# Fitting a nanobody to a β-sheet face of BamE

An exposed β-sheet offers little depth in which to bury a side chain, so a binder must cover its nonpolar groups while accommodating the polar ones between them. The site on bacterial outer membrane protein assembly factor BamE posed this problem, mixing leucine and isoleucine with threonine, serine and charged residues.

Target sequence: MRFTTLCLALSAFVLLACGPPSKHDILSKAETITTKSELEAELGSPSERSKLGPIETWTYQAKDGEVTFLITGDVVRLQATD

Starting nanobody (VHH): EVQLLESGGGLVQPGGSLRLSCAASGFTFSFSLLSWVRQAPGKGPEWVSGILIAIGDPYYADSVKGRFTISRDNSKNTLYLQMNSLRAEDTAVYYCAKIDLRRLDLDSGYRGQGTLVTVSS

Backbone model:
């Protein structure tokens, strides 16, 4: 996952492992993305891929649910959250 | 609840045409693919065509592209499948189905009881 963060020992008070990104974080990073290549470059590999004919979906896990992107012809068409 | 009712099936000669209808009710606009799925005798279900409800874009399986046309009449909540240049291999029970875009599989939504299409000399 490309969402391993800088949850480093920079915090003086707390030694907590960083969790996965939120749905909001994922959608914000994807806001200007239009292609499959851009999506993978920015968000990394999805947790799940599905295909039905010419339609493909990529599902990313978030700390507060999932974000699913719909892709056709290598173009990101839509996204949905749970 | 979602209700889907297919009609328009029948017997047609190879090369002929047929138009299927699906009366839909009880659904809200959702992140879904409204589809035609067919099942030939002794075979598993095959996705044929679908329309993205959110944006209205049509999609087709390679086996039917150029011969079948999917459309929707929003004023009547009706989905259509115009089937041209029919072949014997198009013989199947045709189902109208609502497929959830988050899980793109043929078992993830609602389907009707089906309408039989027979293409035979």
């Amino acid at each position: 996952m490309r969402f391993t963060t800088l949850c480093l020992a920079l915090s003086a008070f707390v030694l907590l492992a960083c969790g996965p990104p939120s749905k909001h974080d994922i959608l914000s990073k994807a806001e200007t993305i239009t292609t499959k290549s851009e999506l993978e470059a920015e968000l990394g590999s999805p947790s799940e891929r599905s295909k039905l004919g010419p339609i493909e979906t990529w599902t990313y896990q978030a700390k507060d649910g999932e974000v699913t992107f719909l892709i056709t012809g290598d173009v990101v068409r839509l996204q949905a959250t749970d | 609840e979602v209700q889907l009712l297919e009609s328009g099936g029948g017997l047609v000669q190879p090369g002929g045409s047929l138009r299927l209808s699906c009366a839909a009710s009880g659904f809200t606009f959702s992140f879904s693919l409204l589809s035609w799925v067919r099942q030939a005798p002794g075979k598993g279900p095959e996705w044929v065509s679908g329309i993205l409800i959110a944006i209205g874009d049509p999609y087709y399986a390679d086996s039917v592209k150029g011969r079948f046309t999917i459309s929707r009449d929003n004023s009547k909540n009706t989905l259509y499948l115009q089937m041209n240049s029919l072949r014997a291999e198009d013989t199947a029970v045709y189902y109208c189905a609502k497929i959830d875009l988050r899980r793109l599989d043929l078992d993830s939504g609602y389907r009707g009881q089906g309408t039989l299409v027979t293409v035979s000399s």

Binding was never measured, and all structures and outcomes came from computational prediction. Residues are numbered sequentially along each chain, without an antibody scheme, and belong to the binder unless marked as the target's. Each step began from the best design so far and was compared with it.

## The binding loops across the sheet

The first step changed arginine 102 to histidine and leucine 104 to serine in CDR3, for a predicted loss in binding. His102 traded target Thr68 for target Ala80 and a hydrogen bond to the target's Thr81 backbone. Ser104 reached target Glu48 and formed a backbone hydrogen bond with target Ser50, but neither it nor Ile99 now covered target Leu52. The new polar contacts apparently did not repay the lost packing.

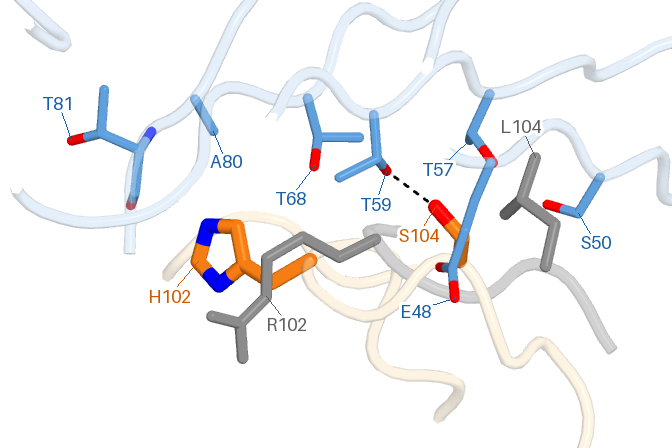
Leucine 104 to serine and arginine 102 to histidine near target Glu48, Ser50, Thr68 and Thr81, with the old binder laid onto the new pose, old side chains gray, new ones orange and target residues blue. In every panel, a dashed line is a polar contact in that particular model; the discussion ignores those that don't recur across predictions.

Changing leucine 33 to valine, tyrosine 59 to tryptophan and arginine 102 to serine gave a large predicted loss. The original residues had touched target Pro54, Ile55, Thr68 and Thr72. The variant could not be placed reliably, leaving the cause unresolved.

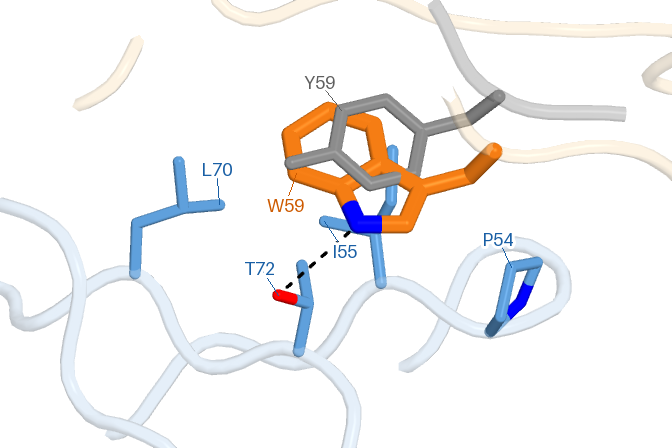
Tyrosine 59 to tryptophan, with target Pro54, Ile55, Leu70 and Thr72.

With phenylalanine 31 to valine, leucine 52 to tyrosine and leucine 104 to tyrosine, the design was expected to be a much weaker binder. These positions had covered target Leu78, Leu70 and Leu52, respectively. No dependable binding geometry emerged, perhaps because several nonpolar contacts were disturbed together.

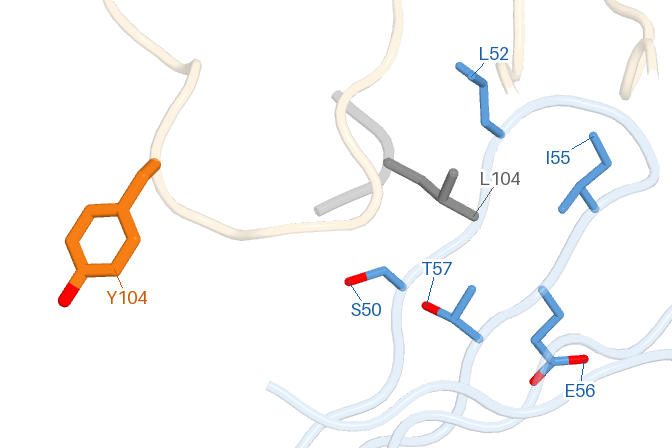
Leucine 104 to tyrosine, laid onto the earlier pose near target Ser50 and Leu52.

On its own, tyrosine 59 to histidine in CDR2 produced a predicted loss. His59 still met target Pro54, Ile55 and Thr72, and contacts appeared elsewhere, including a salt bridge from Asp57 to target Arg77. The contacts did not explain the decline, although a smaller, more polar ring may have covered this patch less well.

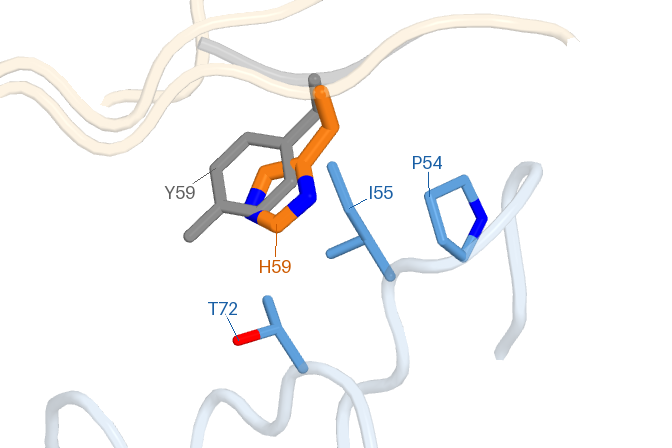
Tyrosine 59 to histidine beside target Pro54, Ile55 and Thr72.

Serine 30 to glycine left predicted binding essentially unchanged and was not kept. Neither residue at this CDR1 position made a lasting contact with BamE.

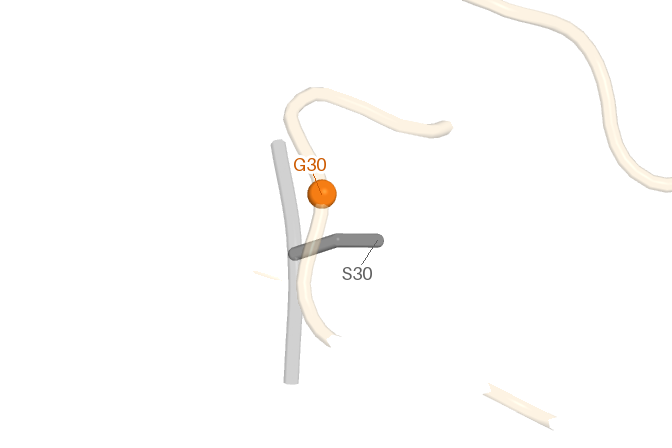
Serine 30 to glycine, with no target residue near enough to draw.

The next step combined phenylalanine 31 to serine, leucine 101 to serine and leucine 104 to arginine, and the predicted loss was large. Polar or charged groups replaced the side chains covering target Leu78, Leu70 and Leu52. This plausibly removed hydrophobic burial, but the modelled complex was too uncertain to confirm it.

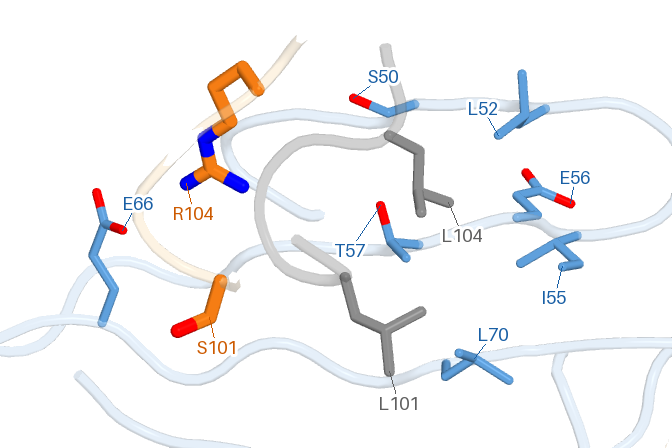
Leucine 104 to arginine and leucine 101 to serine, laid onto the earlier pose near target Leu52 and Leu70.

Phenylalanine 31 to methionine, tyrosine 59 to glutamate and arginine 102 to glycine were together expected to make a far weaker binder. The aromatic rings over target Leu78 and Pro54 were removed, as was the side chain against target Thr68. Without a credible placement, no structural cause could be assigned.

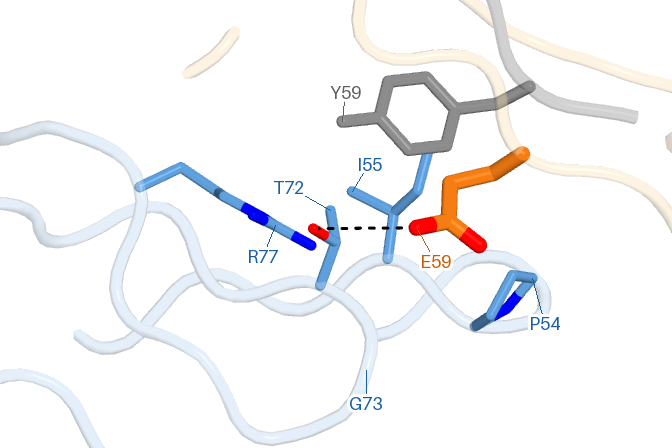
Tyrosine 59 to glutamate, with target Pro54, Ile55, Thr72 and Arg77.

Pairing phenylalanine 31 to valine with tyrosine 59 to isoleucine led to a predicted loss. Val31 kept target Ala80 but not Leu78, while Ile59 kept target Pro54 and Ile55 but not Thr72. Both replacements were nonpolar, suggesting that reach mattered as well as hydrophobicity. The starting sequence remained the best design so far.

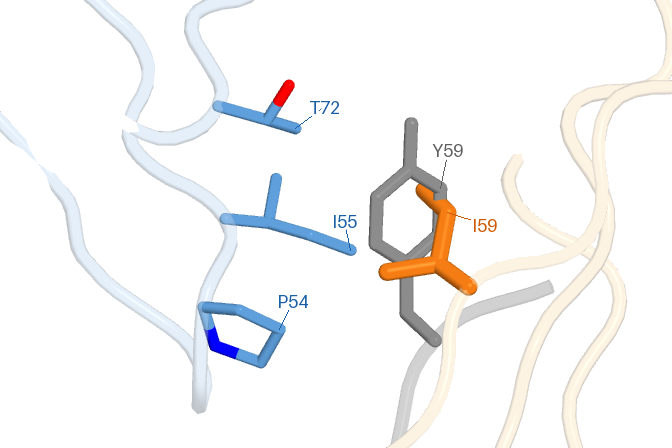
Tyrosine 59 to isoleucine near target Pro54, Ile55 and Thr72.

## Around target Leu52, Ile55 and Leu70

Leucine 52 to isoleucine and glycine 109 to alanine brought a predicted gain, and both were carried forward. Ile52, branched closer to the backbone, retained target Leu70 and added target Ile55. Hydrogen bonds also appeared from Tyr59 to target Thr72 and from the Leu101 backbone to target Thr57. Ala109 made no steady contact, although an indirect contribution could not be excluded.

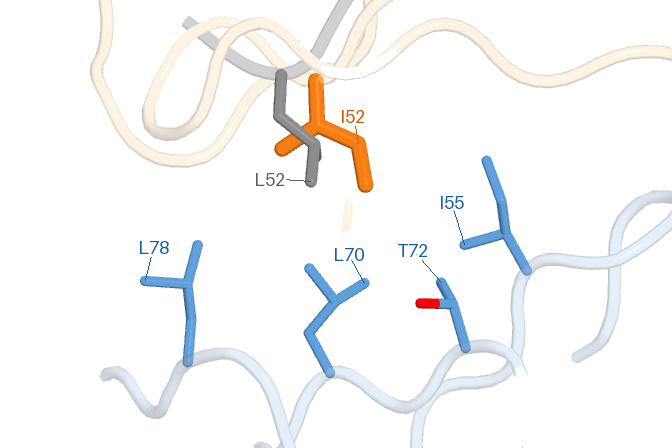
Leucine 52 to isoleucine among target Ile55, Leu70, Thr72 and Leu78.

Isoleucine 99 to valine with arginine 103 to lysine made no appreciable predicted difference, and neither was retained. Val99 only grazed target Leu52, and Lys103 lacked the arginine's salt bridges to target Glu48 and Glu66 and its backbone hydrogen bond to target Ser50. These interactions therefore seemed dispensable, as salt bridges competing with water often are.

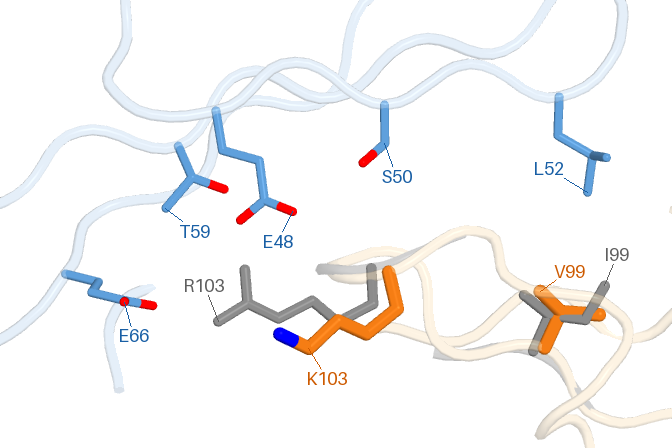
Arginine 103 to lysine and isoleucine 99 to valine, with target Glu48, Ser50, Leu52 and Glu66.

A variant carrying phenylalanine 31 to glutamine and leucine 101 to serine was expected to be a weaker binder. Phe31 had spanned target Thr68, Leu70, Leu78 and Ala80, whereas Gln31 held no steady contact. Ser101 merely brushed target Leu70 and lost the hydrogen bond to target Thr57. Both substitutions probably left nonpolar surface uncovered.

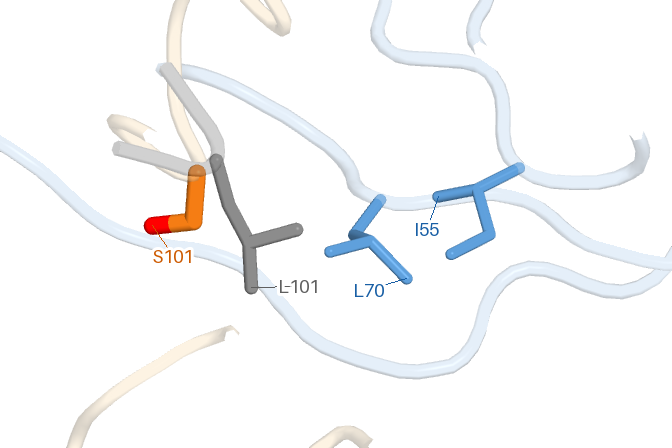
Leucine 101 to serine beside target Ile55 and Leu70.

Leucine 33 to methionine yielded a predicted gain and joined the best design so far. Both side chains rested on target Ile55, while Ile52 gave up its contact there. Flexible, unbranched methionine may have fitted more comfortably, but the contacts alone did not account for the gain.

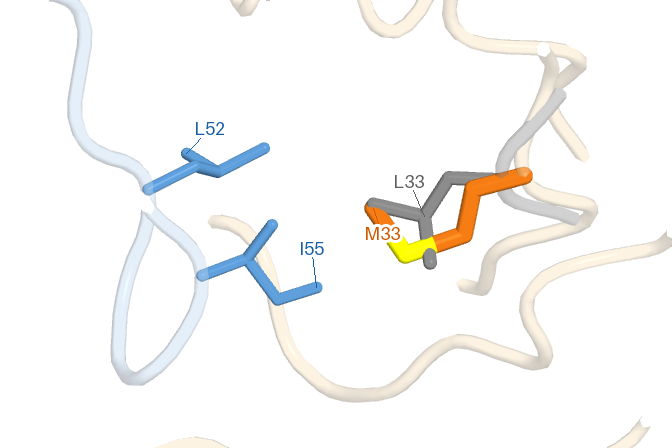
Leucine 33 to methionine near target Leu52 and Ile55.

## The flanking strands at target Leu78 and Leu52

Phenylalanine 29 to leucine, alanine 54 to leucine and serine 108 to histidine were expected to make a stronger binder, and all were kept. Leu54 settled against target Leu78, which alanine had scarcely reached, and Phe31 added target Gln79, although Leu101 lost its hydrogen bond. Positions 29 and 108 made no steady contacts, so Leu54 was the likeliest contributor, though it was never tested alone.

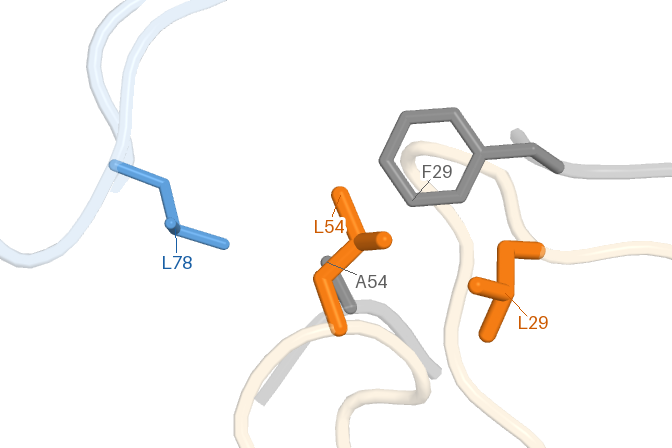
Alanine 54 to leucine and phenylalanine 29 to leucine, with target Leu78.

After isoleucine 52 to phenylalanine and tyrosine 59 to histidine, predicted binding stayed level, and the pair was set aside. His59 lost target Pro54 and the hydrogen bond to target Thr72. Phe52 spread across target Ile55, Leu70 and Thr72, and Asp57 paired with target Arg77, possibly compensating.

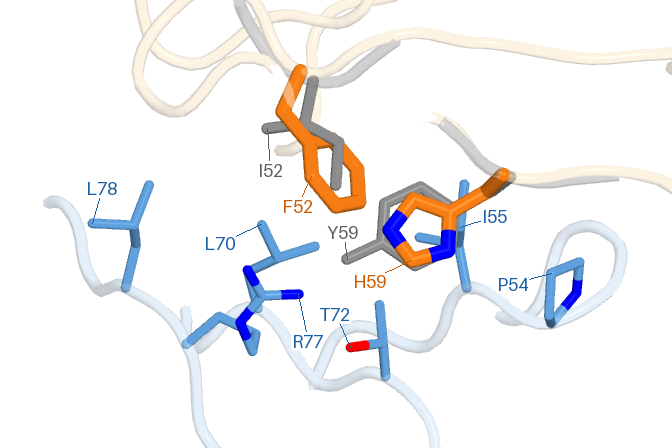
Tyrosine 59 to histidine and isoleucine 52 to phenylalanine near target Pro54, Ile55, Leu70 and Thr72.

Combining isoleucine 52 to leucine, isoleucine 55 to tyrosine and leucine 104 to tyrosine caused a large predicted loss. Tyr104 hydrogen-bonded to the target backbone at Lys51 and Leu52 but surrendered packing against target Ile55 and Thr57. Leu52 still met target Leu70, whereas Tyr55 lost target Arg77 and Leu54 came off target Leu78. The bulky rings may have fitted poorly on both flanks.

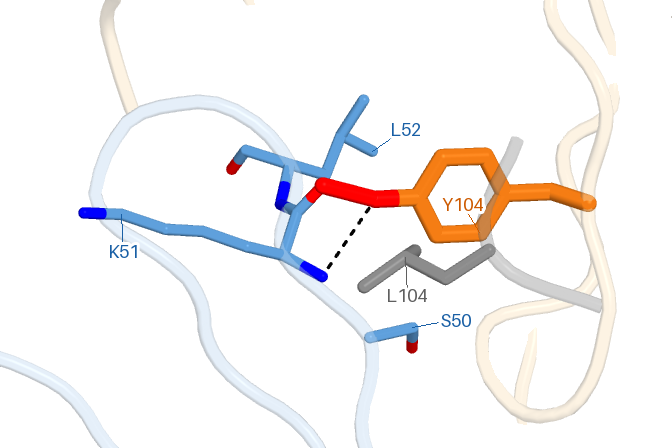
Leucine 104 to tyrosine near target Ser50, Lys51 and Leu52, with the old binder laid onto the new pose.

Tyrosine 59 to glutamine with leucine 104 to histidine was expected to weaken binding. Gln59 kept its neighbours but not the hydrogen bond to target Thr72, and His104 exchanged target Ser50 for Glu56. Most contacts survived, suggesting that polar side chains were poorer partners for target Leu52 and Ile55.

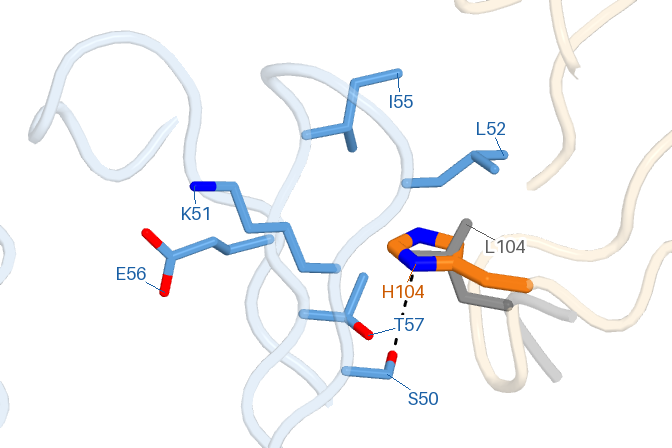
Leucine 104 to histidine beside target Ser50, Leu52, Ile55 and Glu56.

Methionine 33 to leucine and aspartate 107 to arginine were predicted to be roughly neutral and were not adopted. Position 33 still touched target Ile55, and position 107 had no stable partner before or after. Methionine's earlier advantage may have depended on context, or Arg107 may have offset its removal.

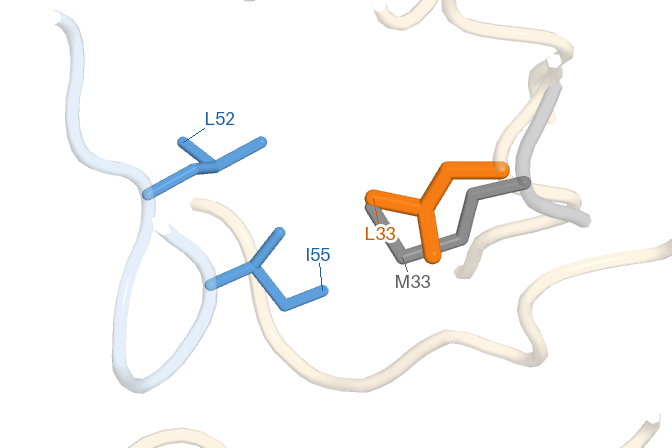
Methionine 33 to leucine, with target Leu52 and Ile55.

Changing isoleucine 55 to glutamine and leucine 106 to tyrosine resulted in a predicted loss. Gln55 only skimmed target Arg77 and Leu78, and both Phe31 and Leu54 withdrew from target Leu78. Tyr106 did not maintain the contact with target Leu52, so either flank could have been responsible.

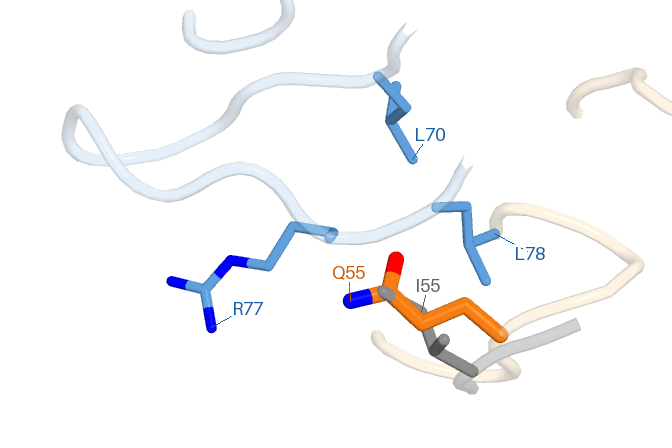
Isoleucine 55 to glutamine near target Leu70, Arg77 and Leu78.

## The assembled interface

The best design overall differed from the start by Leu29, Met33, Ile52, Leu54, His108 and Ala109. It was expected to be a much stronger binder, and its interface was modelled with confidence.

Final sequence: EVQLLESGGGLVQPGGSLRLSCAASGFTLSFSMLSWVRQAPGKGPEWVSGIIILIGDPYYADSVKGRFTISRDNSKNTLYLQMNSLRAEDTAVYYCAKIDLRRLDLDHAYRGQGTLVTVSS

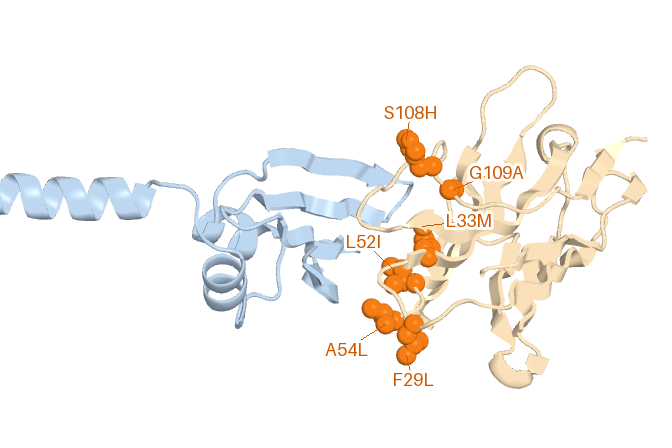
The final complex, with the target pale blue, the binder pale orange and side chains that differ from the start as orange spheres.

The predictions favored close nonpolar coverage of the sheet. On one side, this meant aromatic Phe31 with aliphatic Leu54 and Ile55 around target Leu78, and Ile52 and Leu101 over target Leu70. On the other, it meant Leu104, Leu106 and framework Trp47 against target Leu52, with methionine or leucine at position 33 against target Ile55. Tyrosine was preferred at position 59, where it covered target Pro54 and Ile55 and hydrogen-bonded to target Thr72.

The predictions disfavored designs with smaller or polar residues at position 31, serine at 101, or polar, charged or bulky aromatic residues at 55 and 104, although this evidence came from combined substitutions. Extra hydrogen bonds and salt bridges generally did not make up for lost nonpolar packing.